The binder covers a mixed surface on a bacterial DUF664 domain-containing protein: an aromatic patch, an acidic stretch, a serine-aspartate loop, and positive charges from a lysine and an arginine.

Target: MPNKFIGHRPEKKEYFEFYDRYVKLVPEGDIVAILREQLQTTLELLRGVPQEKVDHRYAPGKWTLKEVVGHVIDMEWVFSYRALSFARCKTPPLPGVDQEEFMSGANFSARAMSDLMQELQHLRSANILLFDSFDETILDRTGIASDCRFTVRSIAYIIAGHEKHHMEVLSEKYLSGGV

Starting minibinder, 94 residues: SEEVRAAALVSPIASADDDEKVDLLESLLEIFKNSDEIIEKKKERMVKIVKKQVKDKDLIKLLEKLDAEKDPKKAVKIFKEFVELFKKLEKKKS

Backbone model:
């Protein structure tokens, strides 16, 4: 059952300004419905990726296409943990993540794209249930992660916008040129 | 408030993509240009985080020079050189 309060966009004061780059990409509407629909759009894009492109880097030193997908998945895990923690109680500040260490430890090259897509689907489905369970009081709760302030509401938008940002990068930088 | 803002700009660098890193570094440079106190307080942590994110030897040398610099105005000039080189190298990767 959708929670009408999740459709309310976060005010700019609810999150550190850097994250507006993600929040601004999220269309108007029910954020839970957006997360559900965006998952299908992302999965359809990824199903269309030719196997020979999954290890493609569009420039030296850039992530492979699979590594971008893996990063999106890893950050949804991290953001959802932050949302869970802030929703459940007042917690001490949470640490940031080091993406170099995460990428190094993940070895996404050894994972099939279909496996990553399945992980994304399950992770998103769990997070949809989590966010749908929150009322407005919980959505207004705040916490600190990576020295940045967030409300629970803002994290839902950041998950959606972060994914959209990276899927636009995939489309524009990895998949452009008709391959 | 600018000191808190600087901390919040430094921390996400480790999880940012290259375009996001450029934006964060440019925002930090603007804060540092306007406050000797803030660069003095934040330089060490910023250098530690950023150094793990770069592999280019010239970038690393600039970060080591920045870390050693005691004069905040000279430190800002070194950091500006770092940001400019970082941007140039990221353009080549594009």
């Amino acid at each position: 059952m959708p929670n009408k309060f999740i459709g309310h966009r976060p005010e700019k004061k609810e999150y550190f300004e850097f994250y507006d780059r993600y929040v601004k990409l999220v269309p108007e509407g029910d954020i839970v419905a957006i997360l559900r629909e965006q998952l299908q759009t992302t999965l359809e894009l990824l199903r269309g990726v030719p196997q020979e492109k999954v290890d493609h880097r569009y420039a030296p030193g850039k992530w492979t296409l699979k590594e971008v997908v893996g990063h999106v998945i890893d950050m949804e895990w991290v953001f959802s943990y932050r949302a869970l923690s802030f929703a459940r109680c007042k917690t001490p500040p949470l640490p940031g993540v080091d993406q170099e260490e995460f990428m190094s430890g993940a070895n996404f090259s050894a994972r099939a794209m279909s496996d990553l897509m399945q992980e994304l689907q399950h992770l998103r489905s769990a997070n949809i249930l989590l966010f749908d369970s929150f009322d407005e009081t919980i959505l207004d709760r705040t916490g600190i992660a990576s020295d940045c302030r967030f409300t629970v509401r803002s994290i839902a938008y950041i998950i959606a916008g972060h994914e959209k940002h990276h899927m636009e990068v995939l489309s524009e930088k990895y998949l452009s040129g008709g391959v | 408030s600018e000191e808190v803002r600087a901390a919040a700009l430094v921390s996400p660098i480790a999880s940012a993509d290259d375009d996001e890193k450029v934006d964060l570094l440019e925002s930090l440079l603007e804060i540092f240009k306007n406050s000797d106190e803030i660069i003095e307080k934040k330089k060490e942590r910023m250098v530690k985080i950023v150094k793990k994110q770069v592999k280019d030897k010239d970038l690393i040398k600039l970060l080591e020079k920045l870390d050693a610099e005691k004069d905040p105005k000279k430190a800002v000039k070194i950091f500006k050189e770092f940001v400019e080189l970082f941007k140039k190298l990221e353009k080549k990767k594009s």

Every structure and outcome here is computed, and none is measured. Each mutant alters the binder and is compared with the parent, the best design so far.

## Mutant 1: E90R

Binder Glu90, in helix 5, forms a salt bridge with target Lys62. With arginine, predicted affinity falls, and no reliable pose emerges. Reversing the charge probably turns attraction into repulsion.

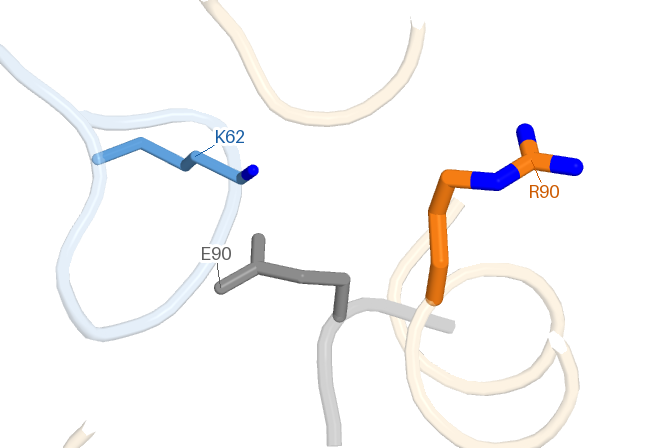
E90R beside target Lys62, with the old side chain gray, the new one orange and the target blue. These views use one predicted model apiece and draw its polar contacts as dashes; the description keeps to bonds found in a majority of the models.

## Mutant 2: S11L, S15N, E90Q

In helix 1, Ser11 rests on target Ser146 and hydrogen-bonds to Asp147, while Ser15 grazes target His71, Val97 and Gln99. Glu90 pairs with target Lys62. The modelled interface deteriorates sharply, leaving the binder's placement uncertain. Losing two polar anchors could explain this.

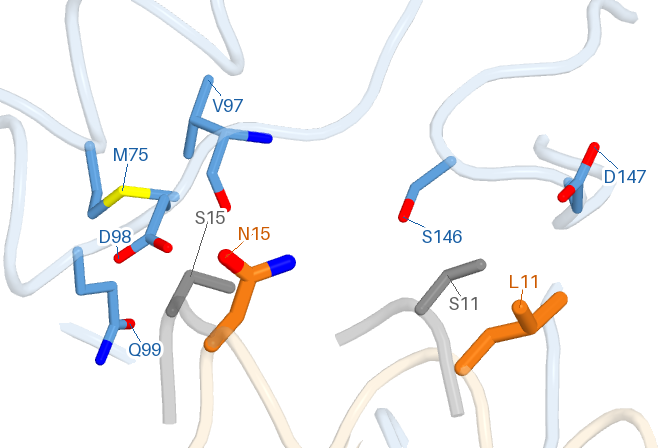
S15N and S11L with target Val97, Gln99, Ser146 and Asp147.

## Mutant 3: S11P

Ser11, the partner of target Asp147, now changes alone. Predicted affinity is far lower, with no dependable pose. Proline lacks both a hydroxyl and a backbone NH, so it may cost the hydrogen bond and distort the helix.

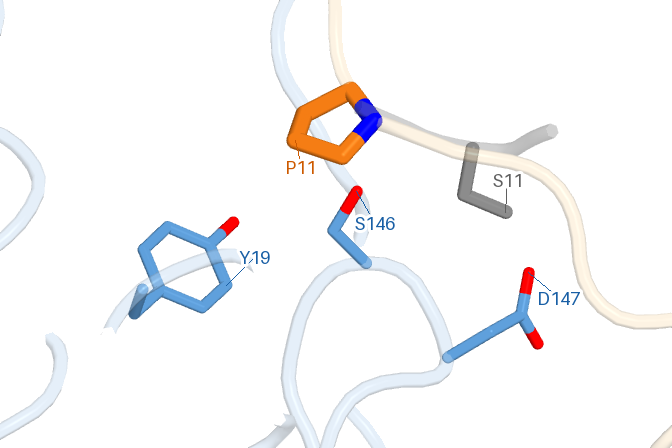
S11P laid onto the parent's pose, with target Tyr19, Ser146 and Asp147.

## Mutant 4: Q53H, K74E

Gln53, in helix 3, only brushes target Asp98 and Glu100; Lys74, in helix 5, has no lasting target contact. The pair is predicted to strengthen binding and is carried forward. His53 hydrogen-bonds to Asp98 and lies against Glu100, and binder Pro12 now meets target Cys148. Histidine's polar ring plausibly suits this acidic stretch, though neither mutation is tested alone.

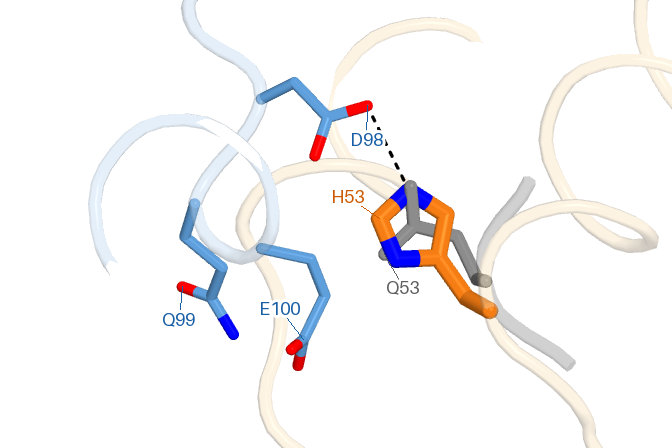
Q53H with target Asp98, Gln99 and Glu100.

## Mutant 5: A14G, R45L

Ala14, in helix 1, touches target Asp98 and shares a backbone hydrogen bond with Gln99. Arg45, in helix 3, skims target Asp147. Predicted affinity falls steeply, and the pose is unresolved. Flexible glycine may loosen the backbone pairing, while leucine removes a charge complementary to Asp147.

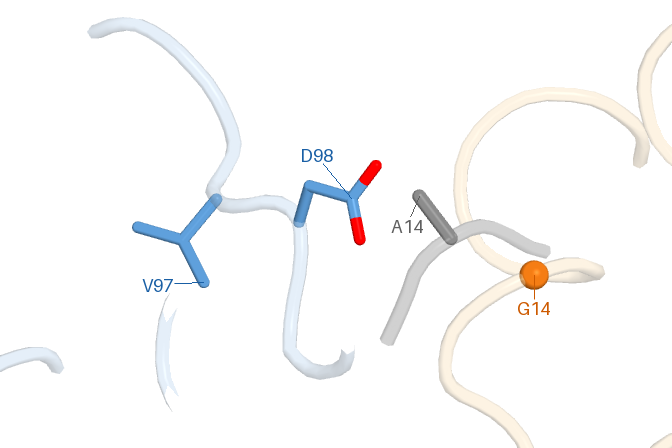
A14G with target Val97 and Asp98.

## Mutant 6: E20S

Glu20, in helix 2, lies against target Phe18, Arg21 and Tyr22, hydrogen-bonding to the tyrosine. Predicted affinity is about the same, so the parent stays. Ser20 still touches Phe18 and Arg21, and its new hydrogen bond to Arg21 may offset the one lost.

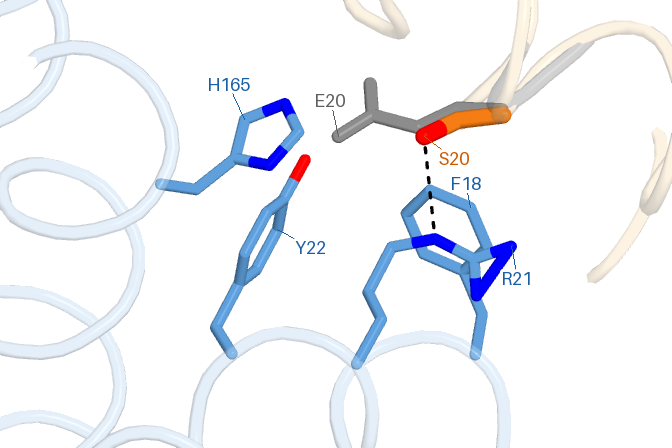
E20S with target Phe18, Arg21 and Tyr22.

## Mutant 7: A14S, L24G, K52R

Ala14 adjoins target Asp98 and Gln99, Leu24 in helix 2 covers target Phe18, and Lys52 in helix 3 bridges to target Asp98 and Glu101. This set is predicted to weaken binding greatly. No clear pose remains, but glycine likely sacrifices both hydrophobic contact and helix stability.

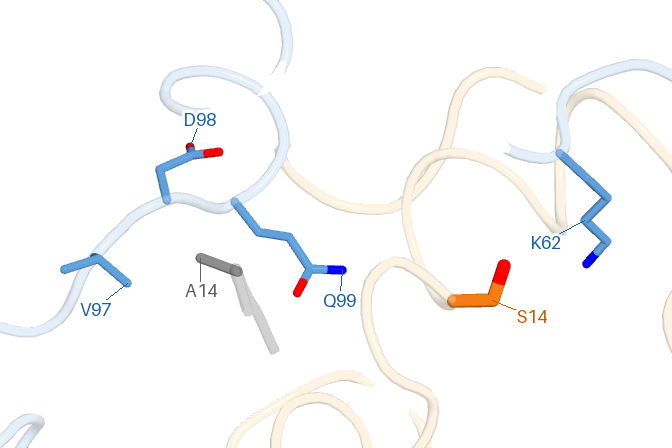
A14S laid onto the parent's pose, with target Val97, Asp98 and Gln99.

## Mutant 8: E20D, K33D

Glu20 contacts target Phe18, Arg21 and Tyr22; Lys33, also in helix 2, has no steady target partner. Predicted affinity is lower. Asp20 keeps the Tyr22 hydrogen bond and gains a salt bridge to Arg21, but packing against Tyr22 disappears, as does binder Pro12's contact with target Cys148. The lost packing may outweigh the bridge.

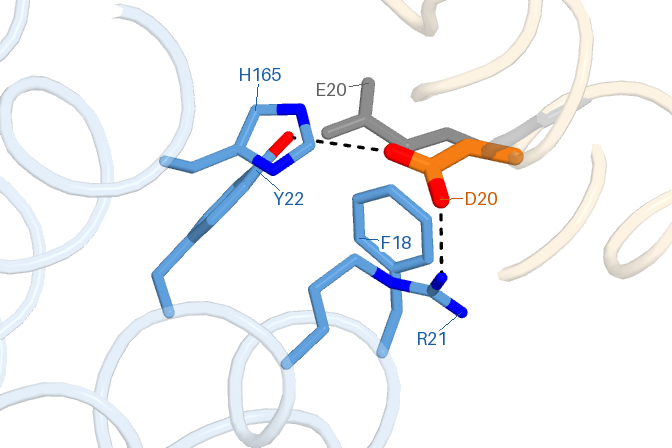
E20D with target Phe18, Arg21 and Tyr22.

## Mutant 9: A16M, E20Q, K93E

Loop residue Ala16 makes a backbone hydrogen bond with target Gln99, Glu20 bonds to target Tyr22, and Lys93 in helix 5 touches target Lys62. The modelled interface deteriorates severely, with no trustworthy pose. Methionine may crowd the loop, but the contacts cannot identify a cause.

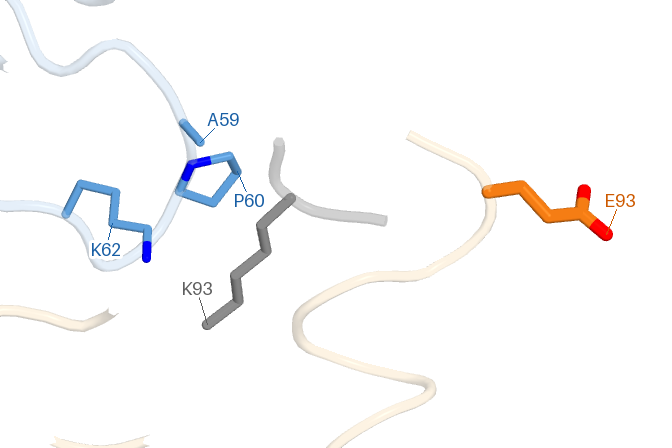
K93E laid onto the parent's pose, with target Ala59, Pro60 and Lys62.

## Mutant 10: R5G, L24G, H53R

Arg5, in helix 1, pairs with target Glu17, Leu24 covers target Phe18, and His53 bonds to target Asp98. A large fall in predicted affinity follows, and the binder finds no definite position. The glycines probably strip away contacts and loosen two helices.

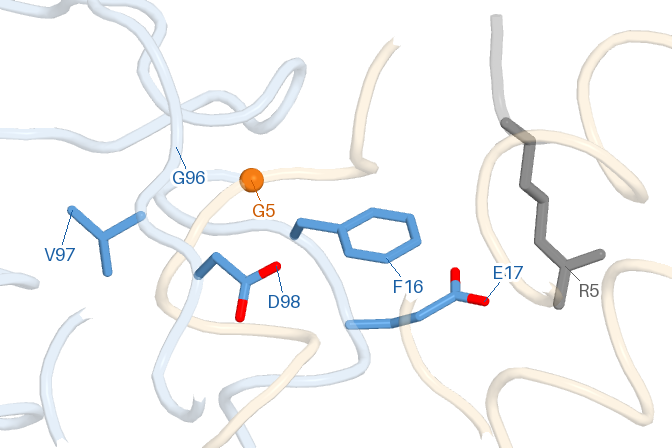
R5G laid onto the parent's pose, with target Phe16 and Glu17.

## Mutant 11: P12A, K42F, K91E

Pro12, in helix 1, touches target Cys148; Lys42 and Lys91, in helices 3 and 5, lack steady target contacts. Predicted affinity rises sharply, and all three mutations enter the parent. Ala12 meets target Phe18, and binder Ser15 hydrogen-bonds to the backbone of target Val97. Removing proline may relax the helix, though the other mutations, still without contacts, could help indirectly.

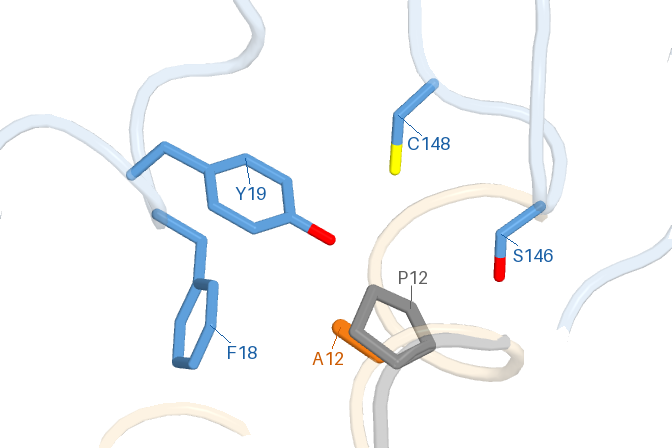
P12A with target Phe18, Tyr19 and Cys148.

## Mutant 12: E20D, L24E

Glu20 and Leu24 both touch target Phe18, and Glu20 also reaches target Arg21 and Tyr22. Predicted affinity is much lower. Glu24 stays on Phe18 and bridges to Arg21, but binder Asp23 loses its own bridge there and Asp20 nearly disengages. A carboxylate probably suits the aromatic ring less than leucine does.

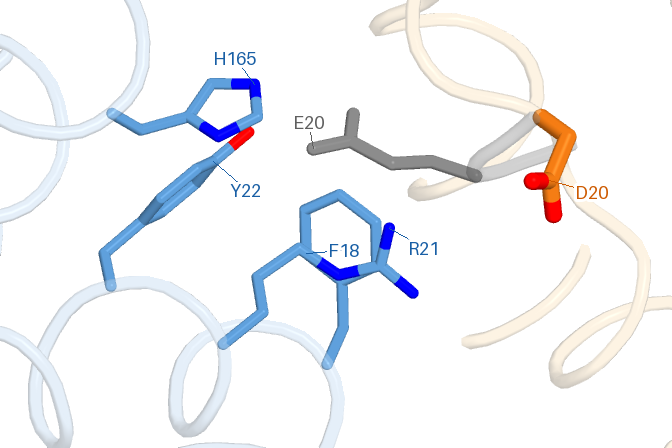
E20D with target Phe18, Arg21 and Tyr22.

## Mutant 13: D18L, E90K

Asp18, in helix 2, and Glu90 both pair with target Lys62. Replacing them is predicted to weaken binding substantially. Both salt bridges vanish, along with binder Asp17's hydrogen bond to target His165. As with E90R, Lys62 appears to need acidic partners.

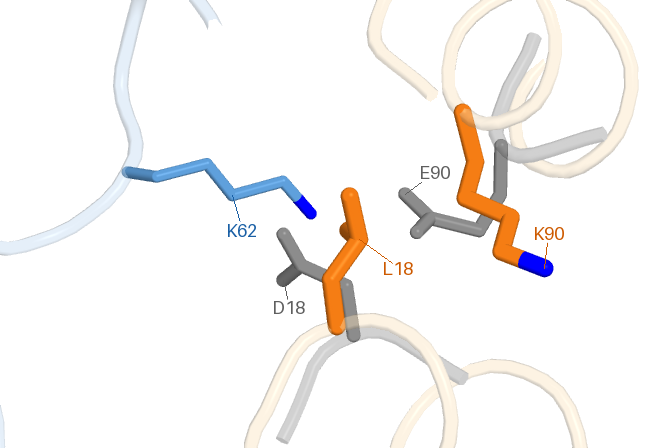
D18L and E90K with target Lys62.

## Mutant 14: A14D, A16I, E20D

Ala14 sits against target Asp98, Ala16 against target Phe18, and Glu20 bonds to target Tyr22. The modelled interface deteriorates markedly. Ile16 keeps its contacts, but Asp20 trades Phe18 and Tyr22 for a bridge to target Arg21. Asp14 puts a like charge beside Asp98, perhaps explaining why binder His53 releases Asp98 and Lys52 releases target Glu101.

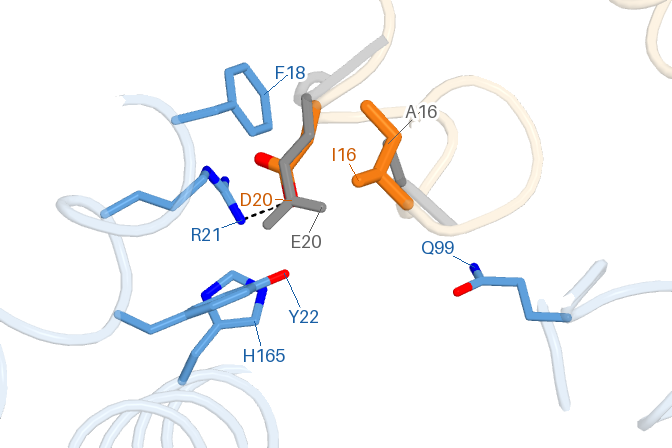
E20D and A16I with target Phe18, Arg21, Tyr22 and Gln99.

## Mutant 15: A12V

Ala12 rests on target Phe18. With valine, predicted affinity is higher, making this the new parent. Val12 touches the same ring, and its two extra methyl groups probably fill the space more snugly.

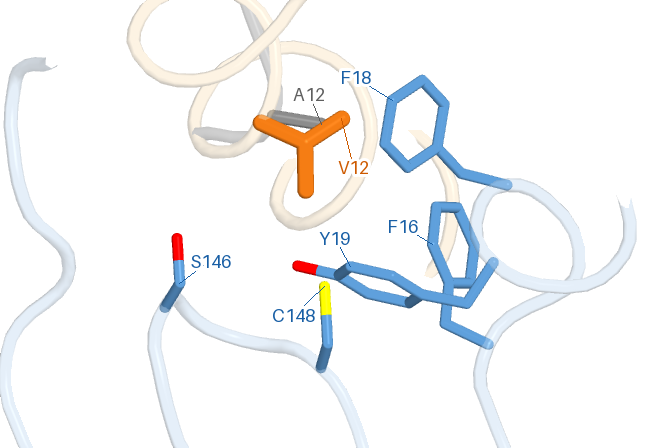
A12V with target Phe16, Phe18, Tyr19 and Cys148.

## Mutant 16: S11V, V12L, E20D

Ser11 bonds to target Asp147, Val12 touches target Phe18, and Glu20 bonds to target Tyr22. Predicted affinity falls a long way. Leu12 additionally reaches target Phe16, Tyr19 and Cys148, and Asp20 bridges to target Arg21, but both hydrogen bonds are gone. Those losses, or crowding by leucine, may outweigh the added contacts.

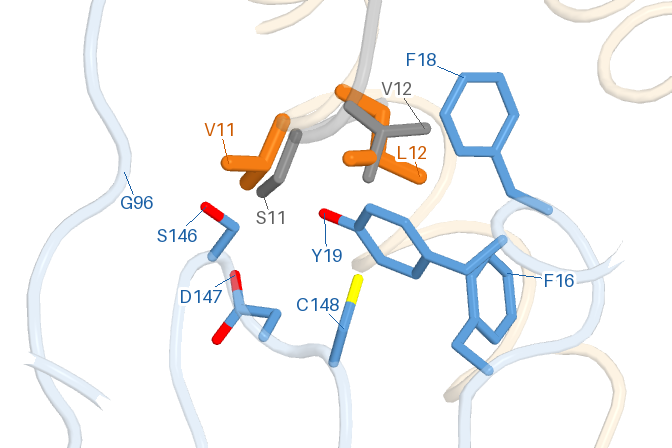
V12L and S11V with target Phe16, Phe18, Tyr19 and Asp147.

## Mutant 17: A7L, L9V, A16E

In helix 1, Ala7 touches target Asp147 and Leu9 target Phe16; Ala16 has its backbone bond with target Gln99. The mutations are predicted to weaken binding considerably. Leu7 and Val9 keep their partners, but Glu16 bonds to target Tyr22 instead of Gln99, and binder Asp18 loses target Lys62. The loop may have shifted.

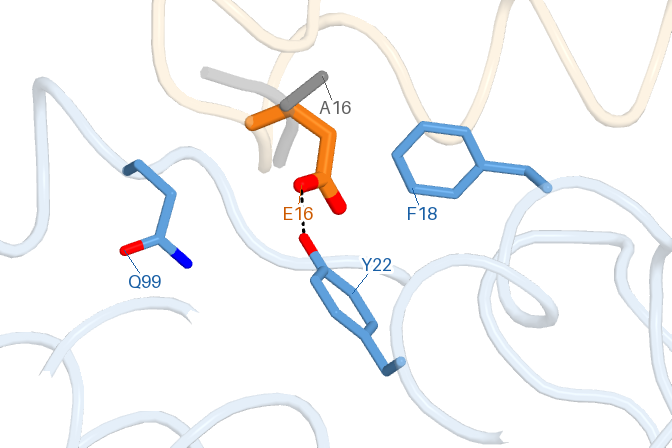
A16E with target Phe18, Tyr22 and Gln99.

## Mutant 18: L9Y, A14Y

Leu9 lies on target Phe16, and Ala14 on target Asp98. Predicted affinity hardly moves, and the parent is retained. Tyr9 adds a hydrogen bond to target Glu17, while Tyr14 preserves the backbone bond with target Gln99. Both positions seem to have room for a ring.

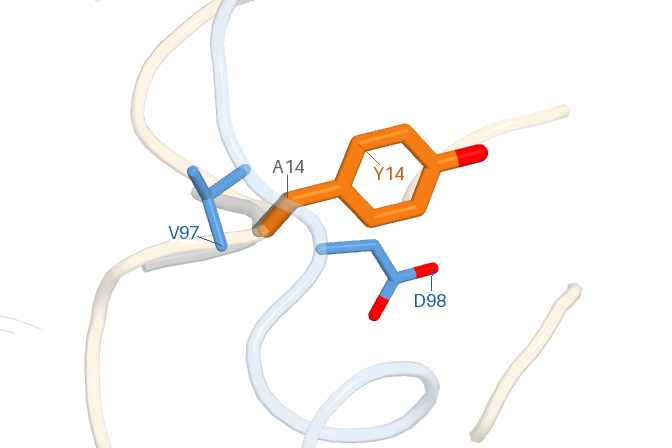
A14Y with target Val97 and Asp98.

## The resulting design

The best design is mutant 15, carrying P12V, K42F, Q53H, K74E and K91E. Its predicted affinity is far higher than at the start, and its interface is modelled with confidence.

Final sequence: SEEVRAAALVSVIASADDDEKVDLLESLLEIFKNSDEIIEKFKERMVKIVKKHVKDKDLIKLLEKLDAEKDPKEAVKIFKEFVELFKKLEEKKS

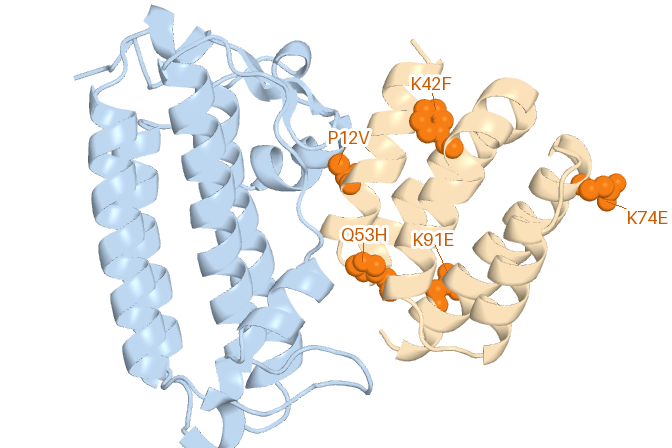
The final complex, with the target pale blue, the binder pale orange and the changed side chains as orange spheres.

The predictions favor hydrophobic cover for target Phe18, from valine at binder position 12 and leucine at 24. Around it, they favor binder Ser11 for target Asp147, acidic residues at 18 and 90 for target Lys62, and binder Lys52 and His53 along the acidic stretch. Alanines at 14 and 16 support backbone bonds with target Gln99, although 14 also tolerates tyrosine. Position 20 accepts glutamate or serine.

They disfavor proline at 11 and positive charge at 90. On the weaker evidence of combined mutations, they also disfavor glycine in the contacting helices, hydrophobic residues at 11, aspartate at 20, and acidic side chains at 14, 16 or 24.